Reading an antibody interface on a STAS domain protein

An arginine on a target helix stands out at this site, because the starting antibody meets it with acidic side chains from both of its chains. The target is a STAS domain-containing protein from Jatrophihabitans, possibly one domain of a longer protein, and the binder is an antibody Fv. All structures and binding effects here are computed predictions, and none has been measured.

Target sequence: MAASAPHEHRPAEAVPFVGVEVATLSADHLRASLRVTGTVLPSSAPMLTSVLRTHLASGRRYLRVDLAAASVTDPEVIQTLVAARRSVSALGGMLVFDNAGPRVVDAIRRATLYVRADQLTSAS

Starting binder: VH: EVQLVESGGGLVQPGGSLRLSCAASGFSFNNYLIHWVRQAPGKGLEWVASISPNGRLTYYADSVKGRFTISADTSKNTAYLQMNSLRAEDTAVYYCARENLGNLGGEFDYWGQGTLVTVSS VL: DIQMTQSPSSLSASVGDRVTITCRASQSIGYFLAWYQQKPGKAPKLLIYSASTLQSGVPSRFSGSRSGTDFTLTISSLQPEDFATYYCQQYVSDPPLTFGQGTKVEIK

In silico complex, binder last:
């Protein structure tokens, strides 16, 4: 039997039952990879953005979020993800959503096309 | 102490040009989007332009596209708004404001005092 | 473009009154809404962000709420320093960012 952590898991102190989990799979000084599990609603989207803010505060700028185990279909949640991607891009970084559903992909594509068209017309 | 100080406003004839500056102190440009917002006398707020810290992302309101150019010099912690082909409707107080990018928020948490641009006809 | 419609455009109120200002978005903007206060000759000041979160240093008599695309700023007991113009602003996506037309709160 492989030895687990040297300390016993502390009993949960009335931790709320959470339908959404955000886990950091890996991180270094510049990058982090995350996984989201569960159905993300407007009430639970702050769990994801809080983890993203923590990584940004640590100086990371290249963030990958795996959505394979998540359901992200609520329009307001999708707007939250697009806004986060905009902010990370404006910092000179990159926020990528892996295994995103078609609504997320479409929302990111529309936001990207709008920015590029604006940049081309403003360069005059 | 956080400060944003606009300068470069003044009186100009239609068709003229002005360059506004937004000098920041008390914080690093590197984490903030800088916005220009104007307010015509007795009117509401109108967003004009935005720039990312590295200068690579710029955004303009339709009313100023092709006439105004936003830029930034991170070594001087300063953003600029070059205004060309000025019109009477560009008469306004011009504010710069910052948006904290690391907070993933988007709100403008600090504004400068504004600089008046008058385009007299 | 997302249009923000504020109402009323102006109102008169007395010190101690409960004041309610509304802002309607032309499409869903989630919680990406801020409220600003502007006094004559001064720059706007952030009051509320994320629809309902008070900015640091803002008195608790200010509150914000959301119902769908309708957003409300409430001042529970109006004070003399609260006579100002109030603006909502959406920031749900990349520019263009849009402001409401403003609501002027005046002494009755």
């Amino acid at each position: 039997m492989a030895a687990s952590a040297p300390h016993e898991h502390r009993p949960a102190e009335a931790v709320p039952f959470v339908g959404v989990e955000v886990a950091t799979l890996s991180a270094d000084h510049l990058r982090a990879s995350l996984r989201v599990t569960g159905t993300v609603l407007p009430s639970s989207a702050p769990m994801l953005t809080s983890v993203l803010r923590t990584h940004l505060a640590s100086g990371r700028r290249y963030l990958r979020v795996d959505l394979a185990a998540a359901s992200v279909t609520d329009p307001e949640v999708i707007q939250t993800l697009v806004a986060a991607r905009r902010s990370v891009s404006a910092l000179g970084g990159m926020l990528v959503f892996d295994n995103a559903g078609p609504r997320v992909v479409d929302a990111i594509r529309r936001a990207t096309l709008y920015v590029r068209a604006d940049q081309l017309t403003s360069a005059s | 102490e956080v400060q944003l100080v606009e300068s470069g406003g003044g009186l100009v004839q239609p068709g003229g040009s002005l360059r506004l500056s937004c000098a920041a102190s008390g914080f690093s440009f590197n984490n903030y989007l800088i916005h220009w917002v104007r307010q015509a006398p007795g009117k509401g707020l109108e967003w004009v332009a935005s720039i990312s810290p590295n200068g690579r992302l710029t955004y303009y309101a339709d009313s100023v596209k092709g006439r105004f150019t936003i830029s930034a010099d991170t070594s001087k912690n300063t953003a600029y708004l070059q205004m060309n082909s000025l019109r009477a409707e560009d008469t306004a107080v011009y504010y710069c404001a910052r948006e904290n990018l690391g907070n993933l928020g988007g709100e403008f948490d600090y504004w400068g005092q504004g600089t008046l641009v008058t385009v007299s006809s | 473009d997302i249009q923000m419609t504020q109402s009323p455009s102006s109102l008169s109120a007395s010190v101690g009154d409960r004041v309610t200002i509304t802002c309607r978005a032309s499409q869903s903007i989630g919680y990406f809404l801020a409220w600003y206060q502007q006094k004559p000759g001064k720059a706007p000041k952030l009051l509320i962000y994320s629809a309902s979160t008070l900015q640091s240093g803002v008195p608790s008599r200010f509150s914000g709420s959301r119902s769908g695309t309708d957003f409300t700023l409430t001042i529970s007991s109006l004070q003399p320093e609260d006579f100002a113009t109030y603006y909502c602003q959406q920031y749900v996506s990349d520019p263009p960012l849009t402001f409401g037309q403003g609501t002027k709160v005046e002494i009755k």

Numbering is sequential along each chain and follows no antibody scheme. The prefixes H: and L: mark the binder's heavy and light chains, and residues without a prefix belong to the target.

The arginine is R86, which starts out in salt bridges with H:E99 and L:D94. Nearby, CDR-H3 lays H:L101 and H:L104 against a largely nonpolar helical surface, while the light chain covers E76, Q79, T80 and A83. Each design is built on the incumbent, the best design so far, and compared with it. The starting binder is the first incumbent.

Problem 1. Is the H:F29->L variant predicted to bind the target less well than the incumbent? Solution: Yes, less well. H:F29, in CDR-H1, has no lasting contact with the target, yet with leucine there the complex cannot be modelled with confidence. The contacts do not explain this, although an aromatic ring at this position often supports the loop from beneath. The substitution is dropped.

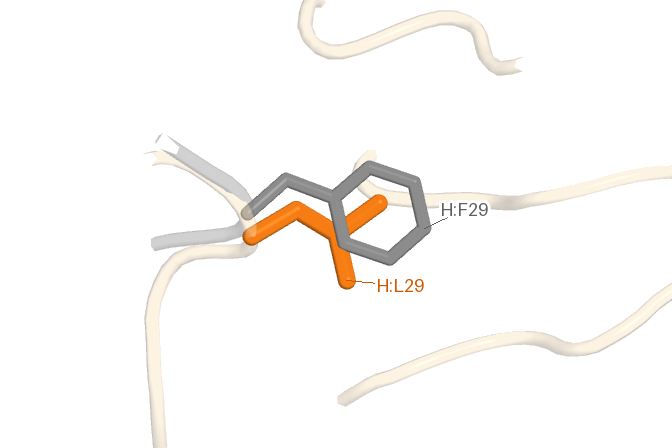
H:F29->L, with no target residue near enough to draw; close-ups show the old side chain in gray, the new one in orange and target residues in blue. Throughout, dashed lines are the polar contacts of just the one model drawn; the text follows the consensus of the predictions, so the two can differ.

Problem 2. Does H:N31->L strengthen predicted binding? Solution: No, it gets weaker. This CDR-H1 asparagine hydrogen-bonds to R61, in a target loop, and rests against L91. The variant yields no reliable binding arrangement. Leucine might suit L91, but its side chain cannot accept a hydrogen bond from arginine, which may account for the decline. Asparagine stays.

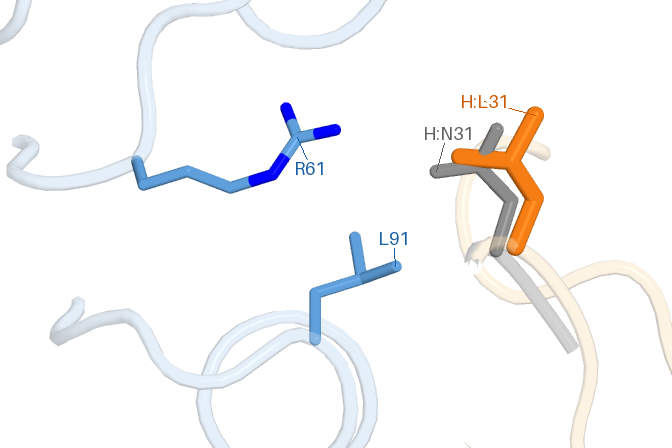
H:N31->L beside R61 and L91.

Problem 3. Is H:E99->T expected to be affinity-enhancing or affinity-reducing? Solution: It is expected to be strongly enhancing. The CDR-H3 glutamate forms a salt bridge with R86, whereas threonine makes no steady contact with the target. Elsewhere, H:T58 gains a hydrogen bond to S122. These changes hardly explain so large a gain. One possibility is that stripping water from the glutamate costs more than its salt bridge repays, and that a small neutral residue lets the loop settle better. This design becomes the incumbent.

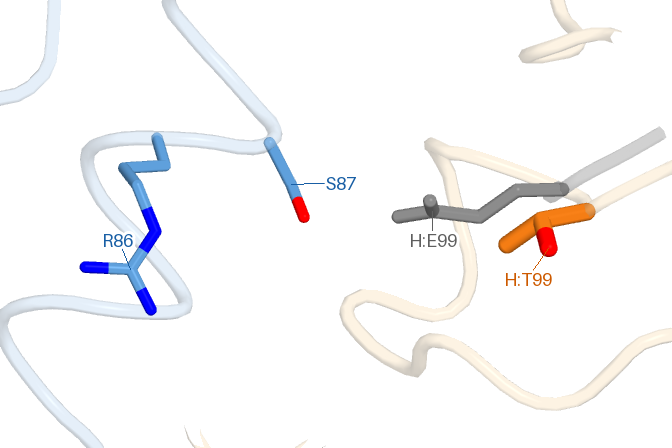
H:E99->T beside R86 and S87.

Problem 4. Does H:L101->M + L:D94->E reduce the binder's modelled hold on the target? Solution: Yes, the hold is greatly reduced. In the incumbent, H:L101 lies against S87, A90 and L91, and L:D94 in CDR-L3 both touches R86 and pairs with its charge. The variant has no dependable pose. Each substitution keeps the general chemistry but lengthens the side chain, which could spoil a close fit. Neither can be blamed alone, and both are discarded.

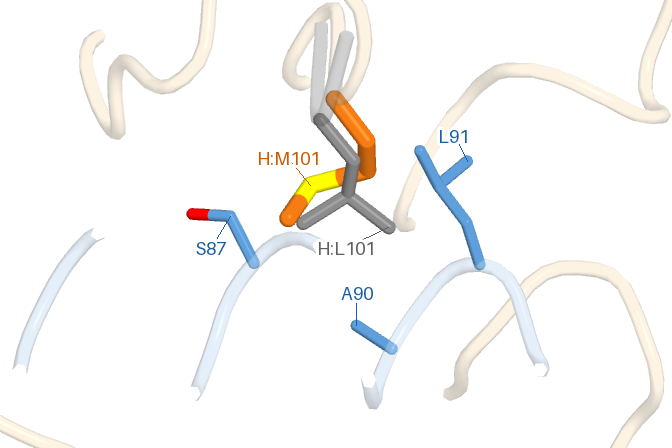
H:L101->M beside S87, A90 and L91.

Problem 5. If we introduce H:L101->I, should we expect the binder to improve? Solution: No, expect a steep decline. Isoleucine still reaches S87, A90 and L91, and H:P53 gains contact with A90, but H:L104 loses its packing against T49 and L52. Isoleucine branches closer to the backbone than leucine does, so it may nudge CDR-H3 and unseat the neighbouring leucine. Shape appears to matter here even when size and hydrophobicity are unchanged. Leucine is retained.

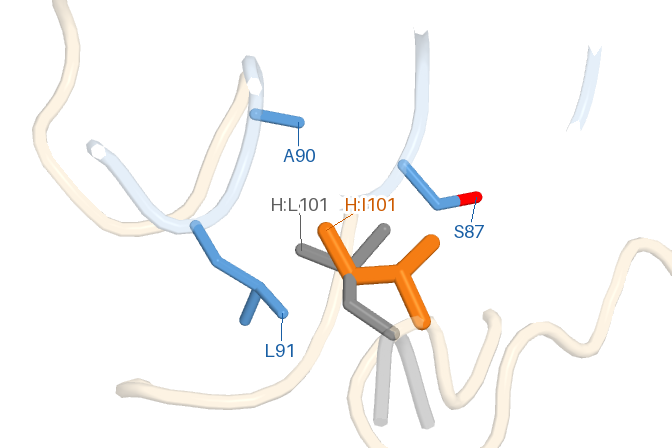
H:L101->I beside S87, A90 and L91.

Problem 6. Is the L:S93->N variant predicted to bind less well than the incumbent? Solution: No, about as well. Serine at this CDR-L3 position only grazes R86, and so does asparagine. Exchanging one small polar residue for another seems to matter little in this setting, and the incumbent stands.

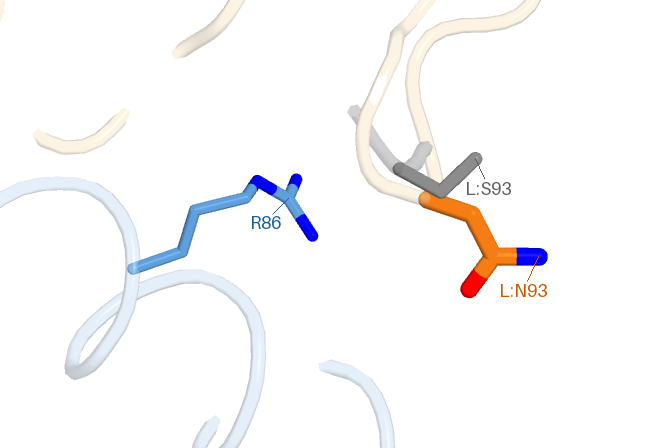
L:S93->N beside R86.

Problem 7. Does H:L104->W strengthen predicted binding? Solution: No, it gets much weaker. In the incumbent this CDR-H3 leucine nestles among T49, L52, R53, L56 and A84. With tryptophan, no convincing complex emerges. The hollow between these helical residues probably fits a leucine but leaves too little room for a rigid double ring. The substitution is rejected.

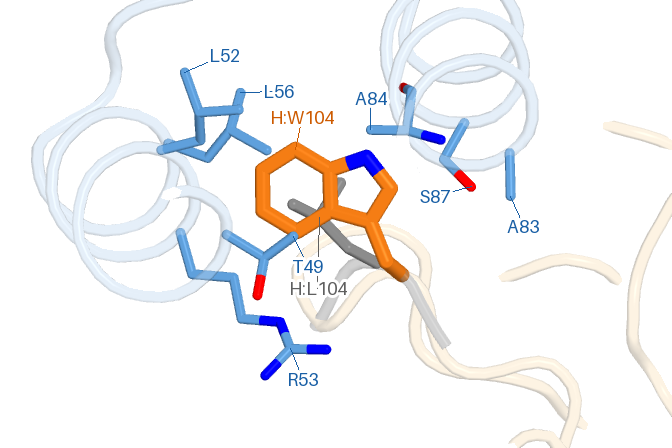
H:L104->W among T49, L52, R53, L56, A83, A84 and S87.

Problem 8. In an incumbent that now carries H:T99, is H:F29->L expected to be affinity-enhancing or affinity-reducing? Solution: It is expected to be strongly reducing. Neither phenylalanine nor leucine keeps in touch with the target, but H:L57 in CDR-H2 loses its contact with Q119. A decline in both backgrounds suggests an indirect role, with the ring helping to hold the heavy-chain loops in place. Phenylalanine stays.

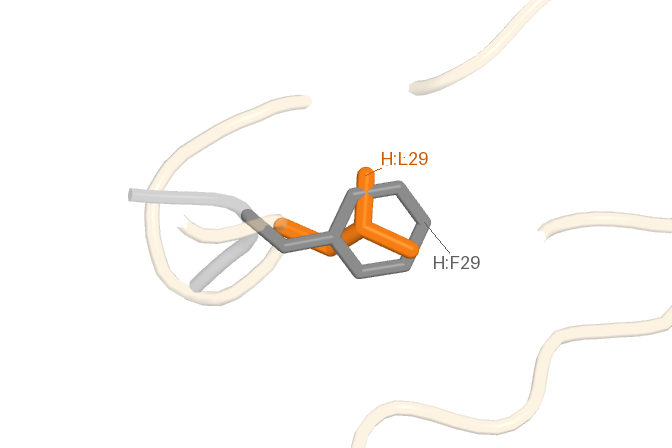
H:F29->L, with no target residue within drawing range.

Problem 9. Does L:G30->R reduce the modelled hold on the target? Solution: Yes, severely. In the incumbent this CDR-L1 glycine just brushes E76 and Q79. Arginine might seem a natural partner for E76, but the variant cannot be placed on the target with confidence. The loop may need the small size or backbone freedom of glycine, which is kept.

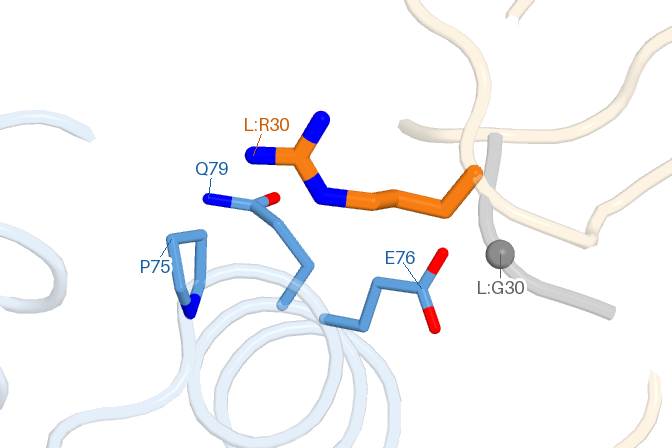
L:G30->R beside P75, E76 and Q79.

Problem 10. If we introduce L:F32->W, should we expect an improvement? Solution: No, expect a large decline. The CDR-L1 phenylalanine covers T80 and A83. Tryptophan keeps only T80, and the backbone hydrogen bond between L:S28 and Q79 disappears. The larger ring probably cannot lie as close to the helix and displaces its own loop. The incumbent is unchanged.

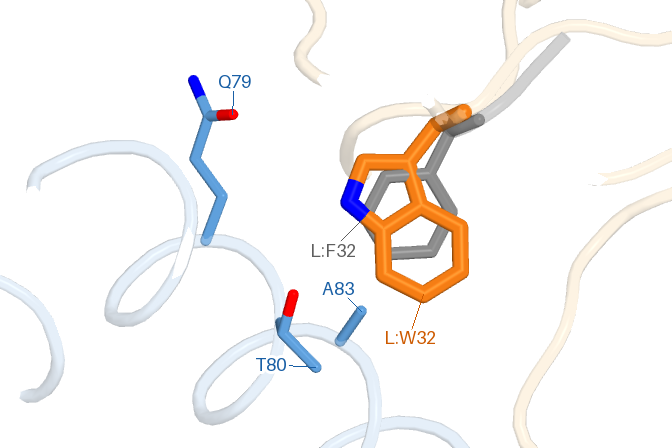
L:F32->W beside Q79, T80 and A83.

Problem 11. Is the L:S93->N + L:D94->L variant predicted to bind less well than the incumbent? Solution: No, it is predicted to bind better. Position L:93 goes from grazing R86 to forming a backbone hydrogen bond with it. L:L94 gives up the aspartate's salt bridge but still lies against R86, whose side chain has a nonpolar stem. Farther away, H:K65 gains a salt bridge with D118, H:T58 trades its bond to S122 for a backbone hydrogen bond with Q119, and L:G30 gains a backbone hydrogen bond with Q79. Since L:S93->N alone made little difference, the leucine is the likelier cause, though the two may cooperate. Both pass into the new incumbent.

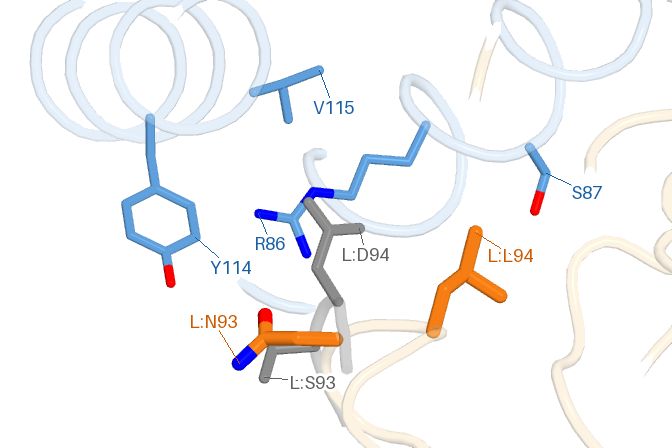
L:S93->N + L:D94->L beside R86, S87, Y114 and V115.

Problem 12. Does L:G30->E strengthen predicted binding? Solution: No, it gets far weaker. Glutamate presses against E76 and Q79 in place of the glycine's backbone hydrogen bond to Q79, and the binder shifts on the target. The L:S28 bond to Q79, the H:T58 bond to Q119 and the H:K65 salt bridge with D118 are all lost. Repulsion from E76 may contribute, but arginine also fares badly here, so the simpler inference is that a long side chain of either charge does not fit. Glycine remains.

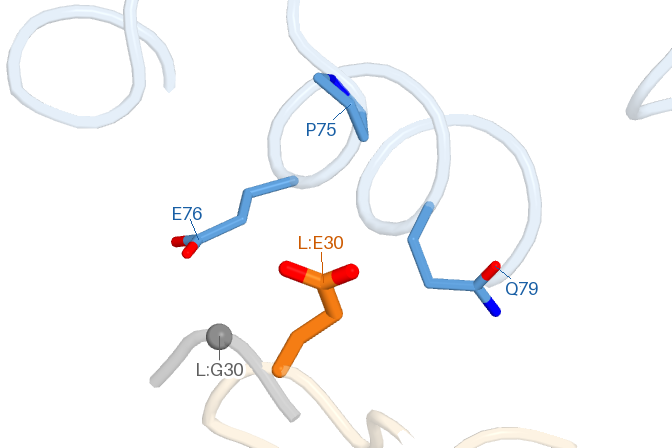
L:G30->E beside P75, E76 and Q79.

Problem 13. Is H:N30->S + L:Y31->I expected to be affinity-enhancing or affinity-reducing? Solution: It is expected to be neither. In CDR-H1, serine skims L91 just as asparagine does. In CDR-L1, tyrosine lightly touches P42 and E76, while isoleucine makes no persistent contact. Both positions seem peripheral, although opposing effects could cancel. Neither substitution is carried forward.

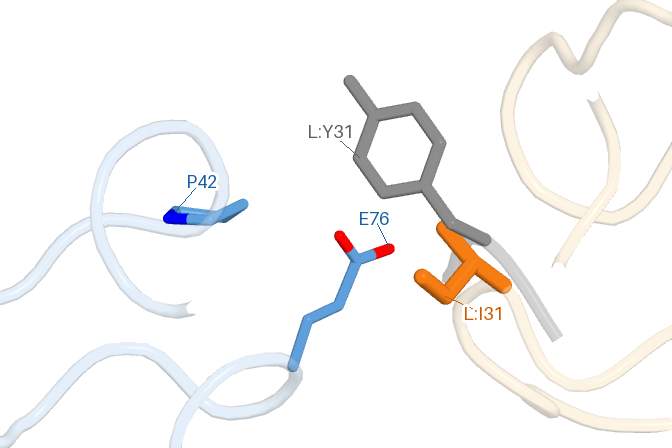
L:Y31->I beside P42 and E76.

Problem 14. Does H:S52->F + L:S28->Y reduce the modelled hold on the target? Solution: Yes, by a wide margin. H:S52 in CDR-H2 sits against A90, and L:S28 in CDR-L1 makes a backbone hydrogen bond with Q79. With both serines replaced by aromatic residues, no trustworthy pose is found. Crowding at either close approach is plausible, but this design cannot say which is responsible. Both serines stay.

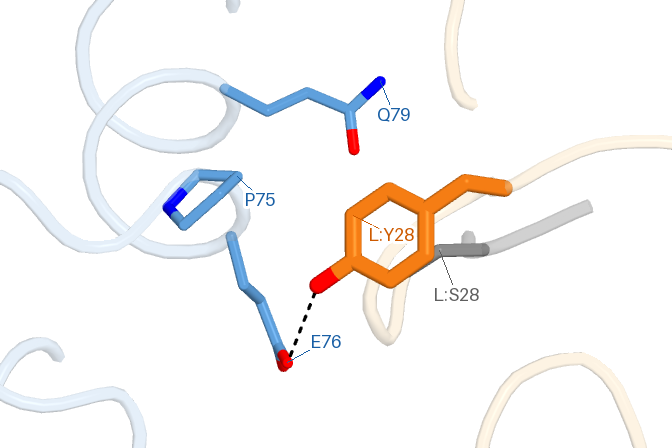
L:S28->Y beside P75, E76 and Q79.

Problem 15. If we introduce H:G102->L, should we expect the binder to improve? Solution: Yes, an improvement is expected. This CDR-H3 glycine is only at the edge of contact with R53, L56 and L91, whereas leucine settles against L56 and L91. It probably fills vacant space and extends the nonpolar patch formed by H:L101 and H:L104. The light chain adjusts too: L:P95 gains packing against Y114, while L:G30 loses its bond to Q79 and L:L94 loses its packing against R86. This design becomes the incumbent.

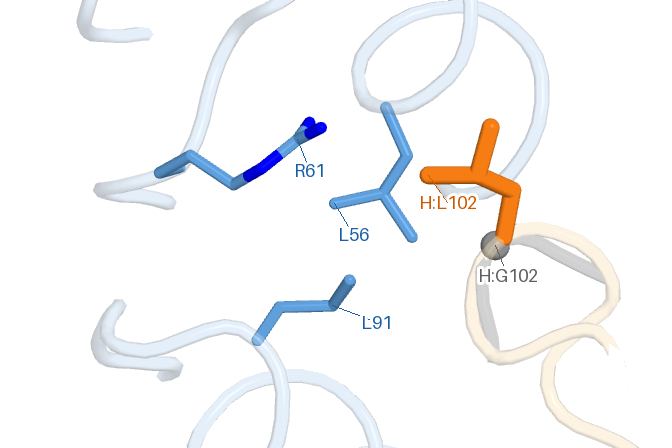
H:G102->L beside L56, R61 and L91.

Problem 16. Is the H:L57->H variant predicted to bind less well than the incumbent? Solution: No, about as well. The CDR-H2 leucine rests on A90 and Q119, while histidine only brushes these and S89. H:L104 loses contact with T49 and L:P95 with Y114. Meanwhile R86 gains backbone hydrogen bonds with L:N93 and L:P95, along with packing from L:L94. The gains and losses may offset each other, and the incumbent stands.

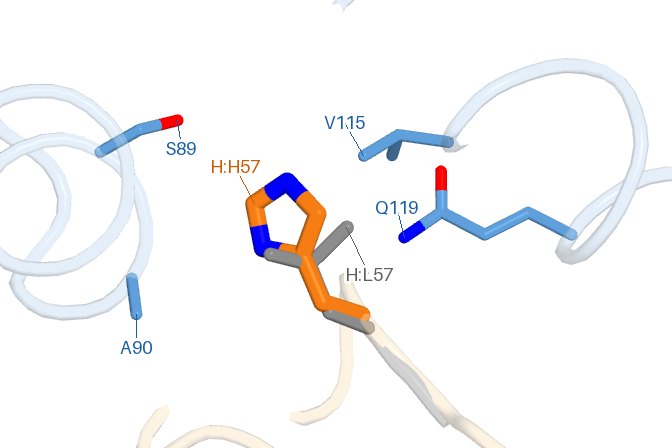
H:L57->H beside S89, A90, V115 and Q119.

Problem 17. Does H:L57->Y strengthen predicted binding? Solution: No, it stays about the same. Tyrosine keeps the contact with A90 and exchanges Q119 for S89 and V115, while L:P95 again loses its packing against Y114. With leucine, histidine and tyrosine all performing similarly, this position appears to have room for varied side chains without rewarding a ring. Leucine is kept.

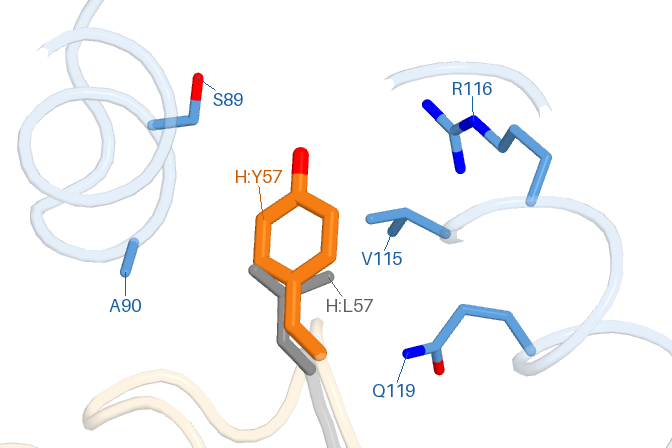
H:L57->Y beside S89, A90, V115, R116 and Q119.

The best design overall is that of Problem 15, which carries H:E99->T + H:G102->L + L:S93->N + L:D94->L. It is predicted to bind far better than the starting antibody, and its interface is modelled with confidence.

Final binder: VH: EVQLVESGGGLVQPGGSLRLSCAASGFSFNNYLIHWVRQAPGKGLEWVASISPNGRLTYYADSVKGRFTISADTSKNTAYLQMNSLRAEDTAVYYCARTNLLNLGGEFDYWGQGTLVTVSS VL: DIQMTQSPSSLSASVGDRVTITCRASQSIGYFLAWYQQKPGKAPKLLIYSASTLQSGVPSRFSGSRSGTDFTLTISSLQPEDFATYYCQQYVNLPPLTFGQGTKVEIK

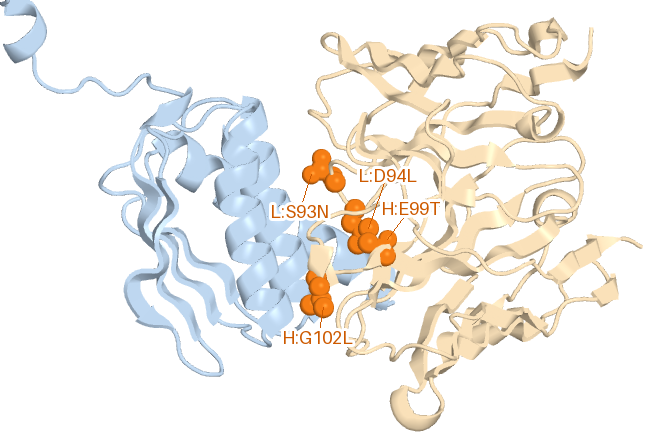
The whole final complex, with the target in pale blue, the binder in pale orange and side chains that differ from the start as orange spheres.

The predictions favor a closely fitted nonpolar centre built from CDR-H3 leucines: H:L101 against S87, A90 and L91, H:L102 against L56 and L91, and H:L104 among T49, L52, R53, L56 and A84. On the light chain, they favor phenylalanine at L:32 over T80 and A83, and glycine at L:30 beside E76 and Q79. Near R86 they prefer neutral residues to the original acids, namely threonine at H:99 and, in company with L:N93, leucine at L:94.

Polar contacts surround this centre in the final model, joining H:N31 to R61, H:K65 to D118, L:R66 to E76, L:S28 to Q79 and L:P95 to Y114. Of these, only H:N31 is tested alone, and there the predictions prefer asparagine to leucine. They also favor keeping H:F29, apparently for loop support, while H:57 tolerates some variety. The changes they argue against are isoleucine at H:101, tryptophan at H:104 or L:32, long charged side chains at L:30, and aromatic residues placed together at H:52 and L:28.